Nanobody mutations against a bacterial enamine/imine deaminase

A phenylalanine stood out from a helix of this bacterial enamine/imine deaminase, with glutamates to one side and lysines to the other. That surface was the site for a 114-residue nanobody. No affinities were measured here, and every structure and binding outcome is a computed prediction.

Target sequence: MRKIQVKDVPEPKGHYTPAIESGGLVFASGMLPVDLGTGAPIMGSFEEQLEVLFFNLGALLKSAGCTKDDVVKITAYISDIALWARFNAAYSAFFEGHKPARTVVPLGGKLHYGLDVEIEFVAERR

Starting nanobody: QVQLVESGGGLVQAEGSLRLSCLVSGDVSYFYGMGWYRQAPGKQREFVARILYLGVTRYADSVRGRFTISKDNSKKTLYLQMGSLQPEDTAVYYCRLEEDYDYWGQGTQVTVSS

This is the structural model for those sequences.
Amino acid sequence: MRKIQVKDVPEPKGHYTPAIESGGLVFASGMLPVDLGTGAPIMGSFEEQLEVLFFNLGALLKSAGCTKDDVVKITAYISDIALWARFNAAYSAFFEGHKPARTVVPLGGKLHYGLDVEIEFVAERR
Amino acid sequence: QVQLVESGGGLVQAEGSLRLSCLVSGDVSYFYGMGWYRQAPGKQREFVARILYLGVTRYADSVRGRFTISKDNSKKTLYLQMGSLQPEDTAVYYCRLEEDYDYWGQGTQVTVSS
Repeated sequence: MRKIQVKDVPEPKGHYTPAIESGGLVFASGMLPVDLGTGAPIMGSFEEQLEVLFFNLGALLKSAGCTKDDVVKITAYISDIALWARFNAAYSAFFEGHKPARTVVPLGGKLHYGLDVEIEFVAERR
Repeated sequence: QVQLVESGGGLVQAEGSLRLSCLVSGDVSYFYGMGWYRQAPGKQREFVARILYLGVTRYADSVRGRFTISKDNSKKTLYLQMGSLQPEDTAVYYCRLEEDYDYWGQGTQVTVSS
């Protein structure tokens, strides 16, 4: 079991690890649209949140030695079902031709910090 | 093969303006973001500005309000409009493309005279 840390990003203050590699798989904690350098949440439009979220996802993947093509499972949480199409547009742009196994859960309420989206993933380490 | 080529650097008087360009060549279908970094003599390379694939921007505090980052996805070109230039902005400016791998340009020199 190996803990994965994004370079030059402070360790989380909460009781969790950003990602763990075990058995050839990478298990990522739920990621929020926060600035990785400062920890500050992105208090802008849903599209601003999505862009920062996918940037953070890419950063964690690189730190794990993975690319987006190595992602096997995505679980996404959105605050409101009305956001589905906007989420899917950004999601599709990020993954392009790669289609991970996917679950999207509309919560009916805000995530931590009042944010609208969170993603966790499993990737295959090669 | 992805390549980044900066242009638009040069010598400019204080309070002047320059526009830097960065042309991305090669087969790139998606990237997380693009940005500008700079390195003054004897200093470490520092962040200047970043624009994400869908348009969210971030600026270093030292350039906020004076510099504007933009891009044209159809032309695969990143821009940095630099205004109100000061001698401390003198540096080599590097373009960076962030995708599964990081790509860097060769840099373009910006010199601001008093």

Numbering runs sequentially along each chain, with no antibody scheme. In the starting model, the binder's CDR2 lay along the target's E48, E51, V52 and F55, CDR1 reached A93, F94 and E96, and CDR3 formed salt bridges with K62 and K68. All mutations were in the binder. Each mutant was made from, and compared with, the best design up to that point, called the parent.

Mutant 1. When L to F at position 54 was introduced, binding was predicted to weaken. This CDR2 leucine had rested against the target's E51 and hydrogen-bonded to it through the backbone. The mutant could not be placed reliably on the target. A rigid ring may have fitted poorly where the branched side chain had been, and the parent was retained.

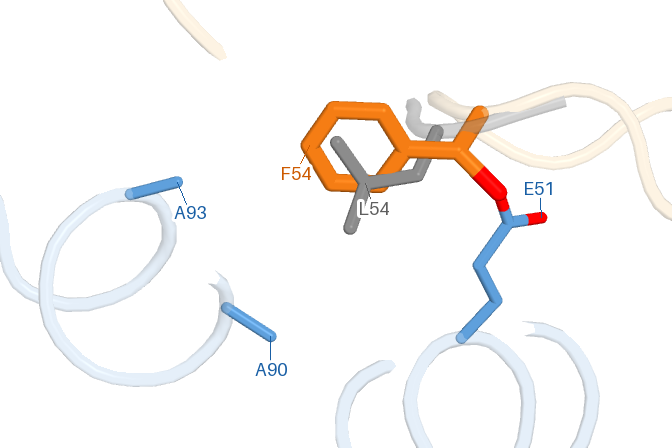
L to F at binder position 54 near target E51, A90 and A93, with the old side chain gray, the new one orange and target residues blue. In every panel, a dashed line is a polar contact in that particular model; the description keeps to bonds found in a majority of the models.

Mutant 2. For L to F at position 52 with R to K at position 58, the predicted consequence for complex formation was a loss. In CDR2, L52 had touched the target's E51, V52 and F55, while R58 formed a salt bridge with its D35. Lysine keeps the charge but has less reach and fewer hydrogen-bond donors. With no dependable model of the complex, neither mutation could be singled out, and both were dropped.

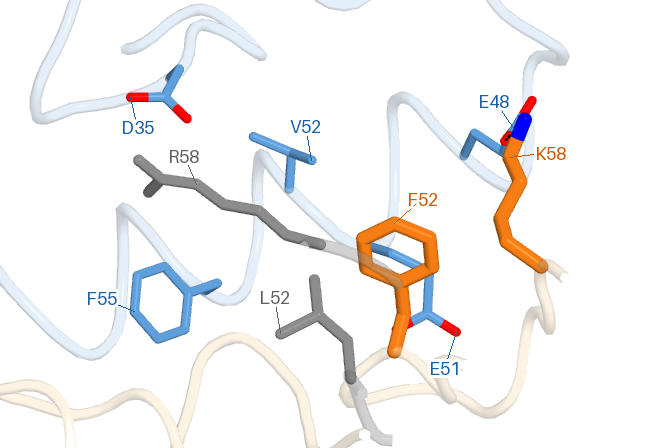
L to F at position 52 and R to K at position 58, with target D35, E48, E51, V52 and F55.

Mutant 3. Y to H at position 32 with L to W at position 52 was likely a setback for predicted binding. The CDR1 tyrosine had lain against the target's F55, G58, K62 and F94, and L52 had shared the contact with F55. Histidine is smaller and more polar, and tryptophan much bulkier, so either could have disturbed this largely hydrophobic patch. The mutant's placement was uncertain, and it was set aside.

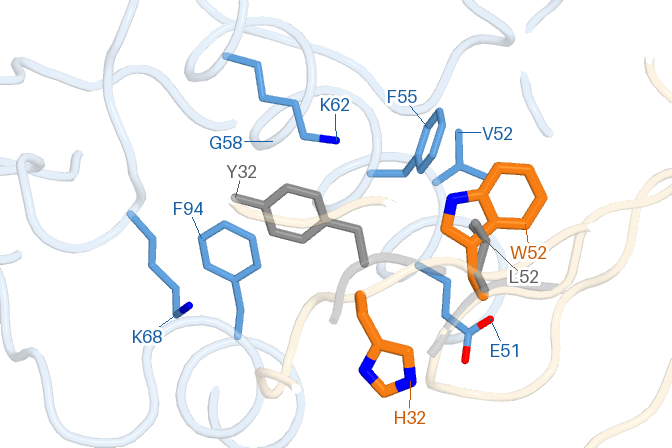
Y to H at position 32 and L to W at position 52, laid onto the parent's pose near target E51, V52, F55, K62 and F94.

Mutant 4. With G to I at position 55, the binder was predicted to grip the target better. Glycine had offered only a backbone hydrogen bond to the target's E51. Isoleucine kept it and lay against E47, E48 and E51, plausibly covering the nonpolar stems of these glutamates. The binder's Y32 traded target G58 and K62 for E51 and F54, its Y53 gained contact with E51, and its R50 left F55. This mutant became the parent.

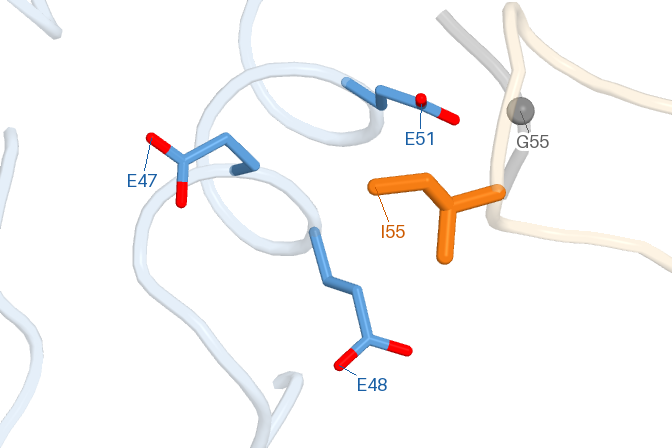
G to I at position 55, beside target E47, E48 and E51.

Mutant 5. The variant with I to T at position 55 probably bound far less strongly, by prediction. Isoleucine's contacts with the target's three glutamates gave way to an unresolved binding mode. Threonine is also branched at the beta carbon, but is shorter and polar, which suggested that branching alone was not enough. Isoleucine stayed.

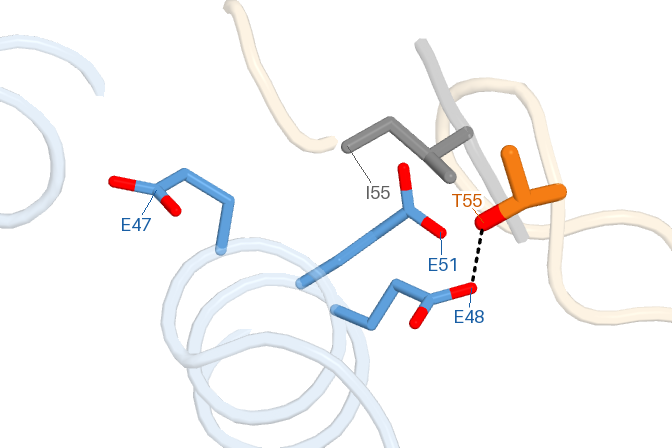
I to T at position 55, beside target E47, E48 and E51.

Mutant 6. When Y to N at position 53 was introduced, modelled binding weakened. This CDR2 tyrosine had leaned on the target's E51 and made a backbone hydrogen bond with it. Asparagine could in principle keep that bond, but offers much less surface, which may be why no convincing complex emerged. The parent stood.

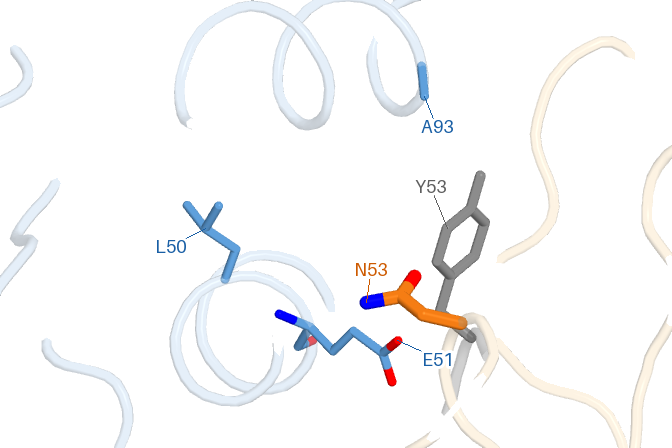
Y to N at position 53, laid onto the parent's pose near target L50, E51 and A93.

Mutant 7. For Y to W at position 32 with L to F at position 52, the predicted consequence was a gain in binding. W32 kept the tyrosine's contacts with target E51, F54, F55 and F94, reached A90 and A93, and hydrogen-bonded to the backbone of E51. F52 held target V52 and F55 and added E51. The binder's S29 and Y30 picked up contacts around E96, while its I55 lost E47.

The larger rings seemed to fill the surface around target F55 more completely, although the credit could not be divided between them. Both were carried forward. Phenylalanine at position 52 had also appeared in mutant 2, so that loss did not reflect a general intolerance of it.

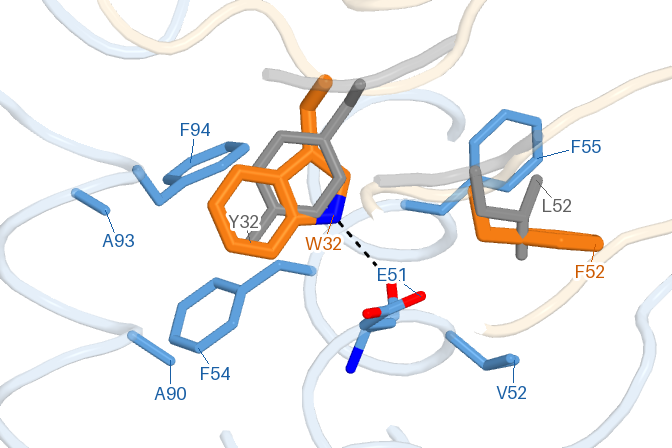
Y to W at position 32 and L to F at position 52, with target E51, V52, F54, F55, A90, A93 and F94.

Mutant 8. Y to F at position 53 was likely a large setback for predicted binding. Only a hydroxyl was removed, yet the model no longer settled on a position for the binder. The tyrosine's hydrogen bond to target E51 had been a backbone one, so the contacts did not explain the loss. Tyrosine was kept.

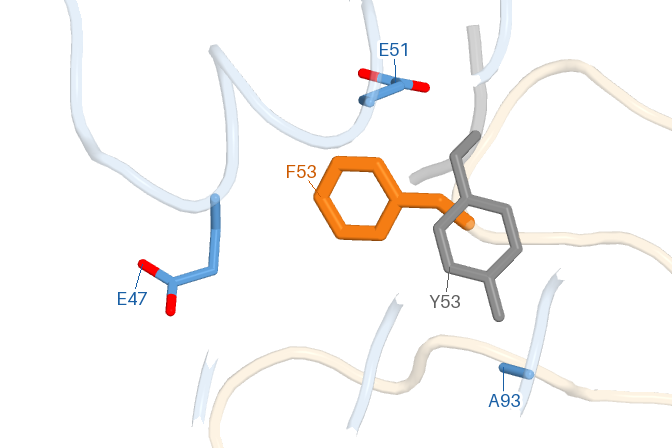
Y to F at position 53, near target E47, E51 and A93.

Mutant 9. With E to L at position 99, the binder was predicted to hold the target better. In the parent, this CDR3 glutamate had formed a salt bridge with target K68 and touched F94. Leucine instead settled against F55, G58 and A59, where the small glycine and alanine leave the helix surface open. Covering that patch apparently outweighed the salt bridge. In CDR1, S29 and Y30 moved from target A93 and E96 toward K68 and F94. This mutant became the parent.

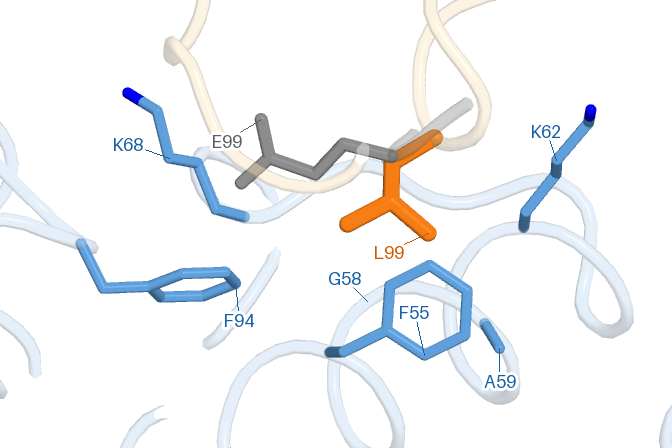
E to L at position 99, with target F55, G58, A59, K62, K68 and F94.

Mutant 10. The variant with I to L at position 55 was predicted to bind far less strongly. Isoleucine had touched the target's E48 and E51 and kept its backbone bond to E51, whereas the leucine mutant had no trustworthy placement. The two are equal in size and similarly hydrophobic, so the position of the branch appeared to matter. Isoleucine remained.

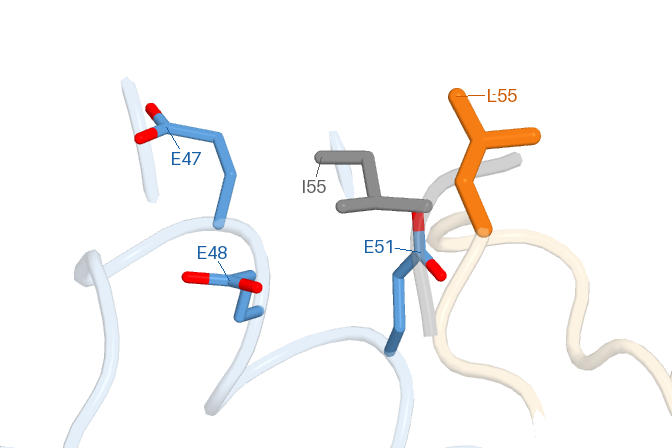
I to L at position 55, laid onto the parent's pose beside target E47, E48 and E51.

Mutant 11. When L to S at position 99 was introduced, predicted binding weakened sharply. Serine gave up the contacts with target F55, G58 and A59, making just a backbone hydrogen bond to K62. The binder shifted, with S29 and Y30 leaving target K68 and W32 losing its packing against E51. A small polar side chain seemed unable to cover the patch, and leucine was retained.

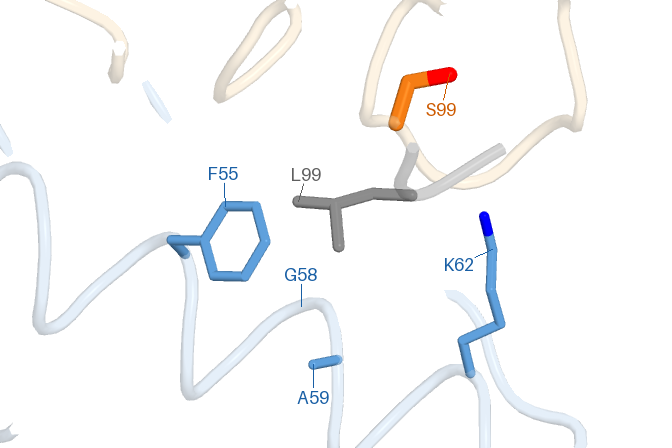
L to S at position 99, with target F55, G58, A59 and K62.

Mutant 12. For F to Y at position 52, the predicted consequence for complex formation was little or no difference. Tyrosine met the same target residues, E51, V52 and F55. The ring appeared to do the work, with the hydroxyl tolerated but adding nothing evident. The parent kept phenylalanine.

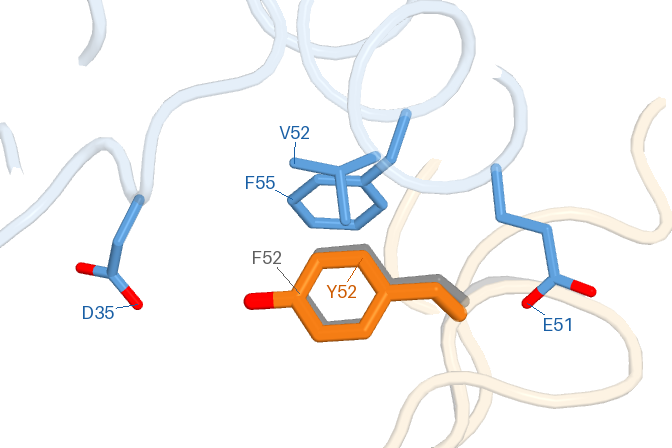
F to Y at position 52, with target D35, E51, V52 and F55.

Mutant 13. S to Y at position 29 with Y to R at position 30 was likely a setback for modelled binding. In CDR1, S29 had made a backbone hydrogen bond to target K68, and Y30 had rested on K68 and F94. The new Y29 only grazed E96, and R30 touched A93. The thinner contact may have been the cost, but the two mutations were not separated. Neither was kept.

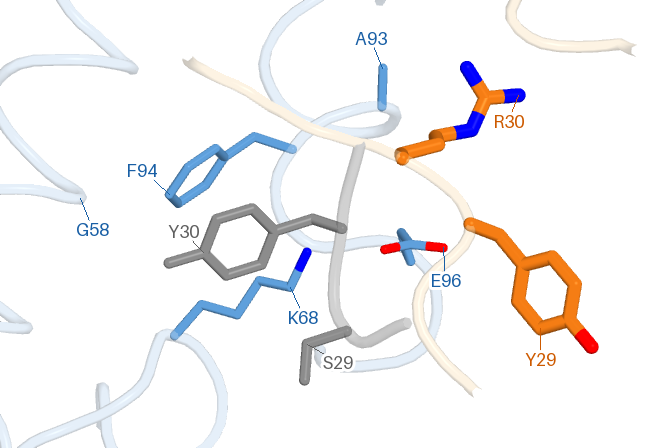
S to Y at position 29 and Y to R at position 30, with target K68, A93, F94 and E96.

Mutant 14. With L to S at position 54, the binder's predicted grip was far worse. In this parent, the leucine's only contact was a backbone hydrogen bond to target E51, which serine could also have made, yet the mutant could not be positioned with any certainty. The contacts left this unexplained. Since phenylalanine had also lost ground here, leucine may have supported the shape of CDR2, and it was retained.

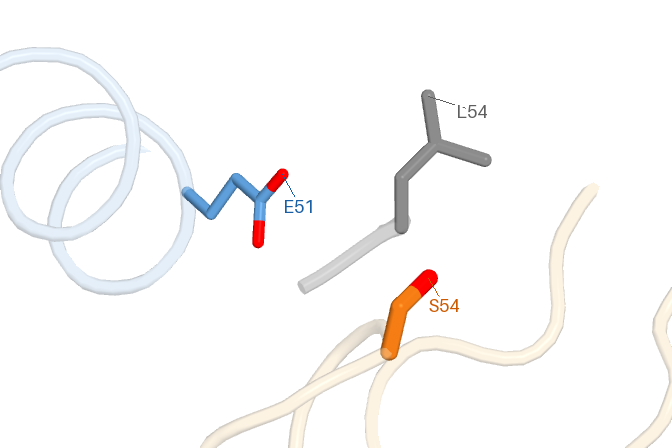
L to S at position 54, beside target E51.

Mutant 15. The variant with D to R at position 100 probably bound far less strongly, according to the model. The CDR3 aspartate had only brushed target K62. Arginine found no lasting partner, and the binder's S29 lost its bond to K68. A positive charge near these two target lysines may have been unfavorable, though so slight a contact hardly accounted for the size of the loss. Aspartate stayed.

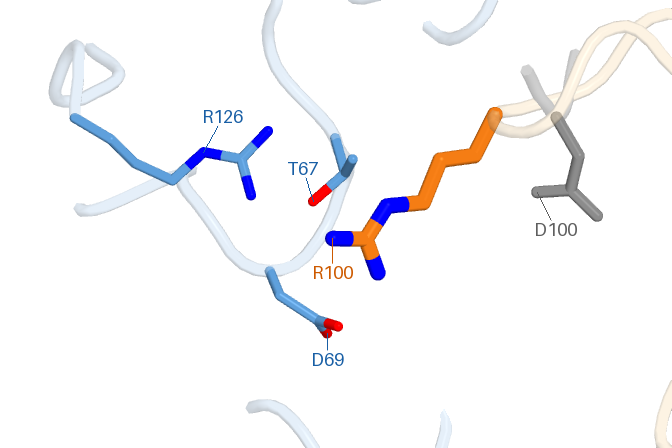
D to R at position 100, near target T67, D69 and R126.

Mutant 16. When R to L at position 58 was introduced, binding was expected to weaken. The arginine had by now only a marginal contact with target D35, and leucine made no consistent contact at all. The binder's S29 switched from K68 to E96, and its D102 met K62. Attraction to D35 may still have helped at a distance, and the parent kept arginine.

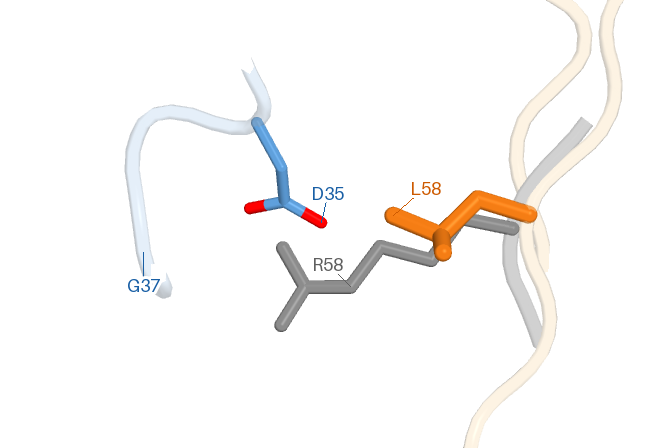
R to L at position 58, near target D35 and G37.

Mutant 17. For W to Y at position 32 with L to Q at position 99, the predicted consequence was a loss of binding. Tyrosine touched only target F94, giving up the tryptophan's hydrogen bond and its contacts with E51, F54, F55 and A93. Glutamine stayed against F55 and G58 and bonded to the backbone of F55, but lost A59. The binder's Y53 also lost its bond to E51. Reduced nonpolar coverage was a plausible cause, with either mutation possibly responsible, and both were dropped.

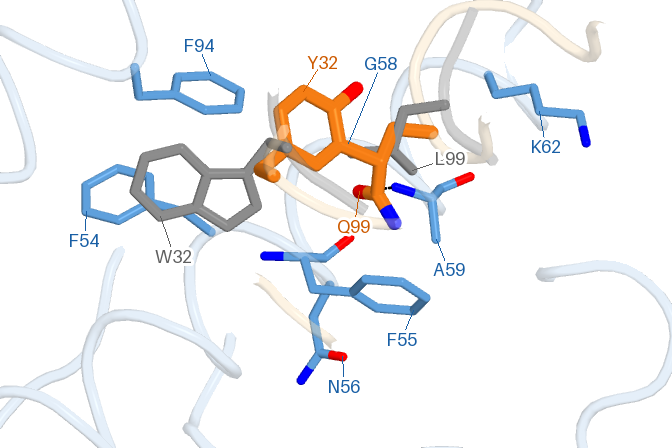
W to Y at position 32 and L to Q at position 99, with target F54, F55, G58, A59, K62 and F94.

Mutant 18. Y to E at position 30 was likely a wash for predicted binding. Glutamate touched target A93 and E96 in place of K68 and F94. The binder's S29 moved its hydrogen bond from K68 to E96, its D102 gained K62, and its E98 left F55. This edge of the interface seemed able to exchange contacts at little cost. The parent was unchanged.

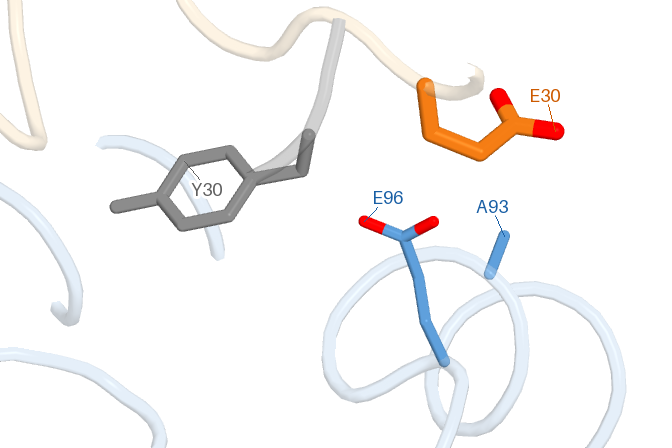
Y to E at position 30 near target A93 and E96, with the parent laid onto the mutant's pose.

Mutant 19. With Y to F at position 101, the binder was predicted to grip the target about as well as before. The CDR3 tyrosine had scarcely reached target G65, and phenylalanine lay against K62 instead. The hydroxyl appeared dispensable at this peripheral position, but removing it brought no clear benefit, so it was kept.

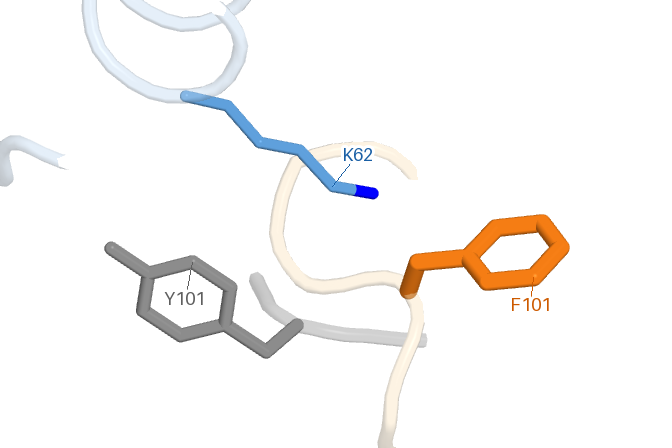
Y to F at position 101 near target K62, with the parent laid onto the mutant's pose.

The best design overall was mutant 9, which carried Y to W at position 32, L to F at position 52, G to I at position 55 and E to L at position 99. Its predicted binding was far better than that of the start, although the modelled interface was only moderately certain.

Final nanobody: QVQLVESGGGLVQAEGSLRLSCLVSGDVSYFWGMGWYRQAPGKQREFVARIFYLIVTRYADSVRGRFTISKDNSKKTLYLQMGSLQPEDTAVYYCRLELDYDYWGQGTQVTVSS

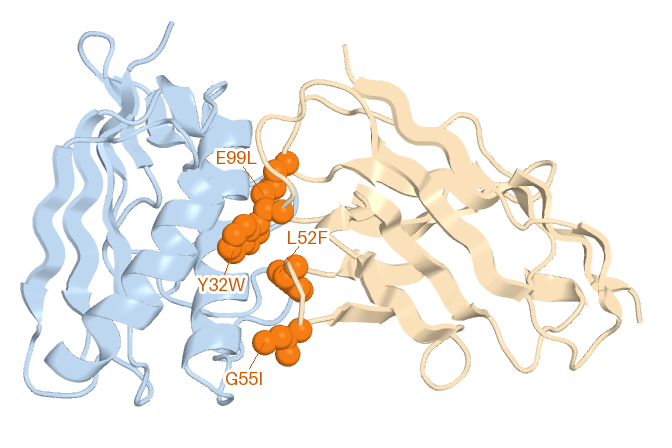
The whole final complex, with the target pale blue, the binder pale orange and the side chains that differ from the start as orange spheres.

The predictions favored a binder that surrounded the target's F55 with nonpolar side chains. Tryptophan at binder position 32 spanned F54, F55, A93 and F94, phenylalanine or tyrosine at 52 covered V52 and F55, and leucine at 99 covered F55, G58 and A59. The other anchor was the target's E51, held by backbone hydrogen bonds from binder positions 53 to 56. That stretch did best with tyrosine at 53, leucine at 54 and isoleucine at 55, and even the conservative swaps tried at 53 and 55 were costly.

At the rim, the predictions favored keeping the binder's R58 near target D35 and its D100 near the target's lysines, while positions 30 and 101 each tolerated a substitution. They argued against serine at 54 or 99, a positive charge at 100, and changes to the CDR2 residues that cradled the target's E51.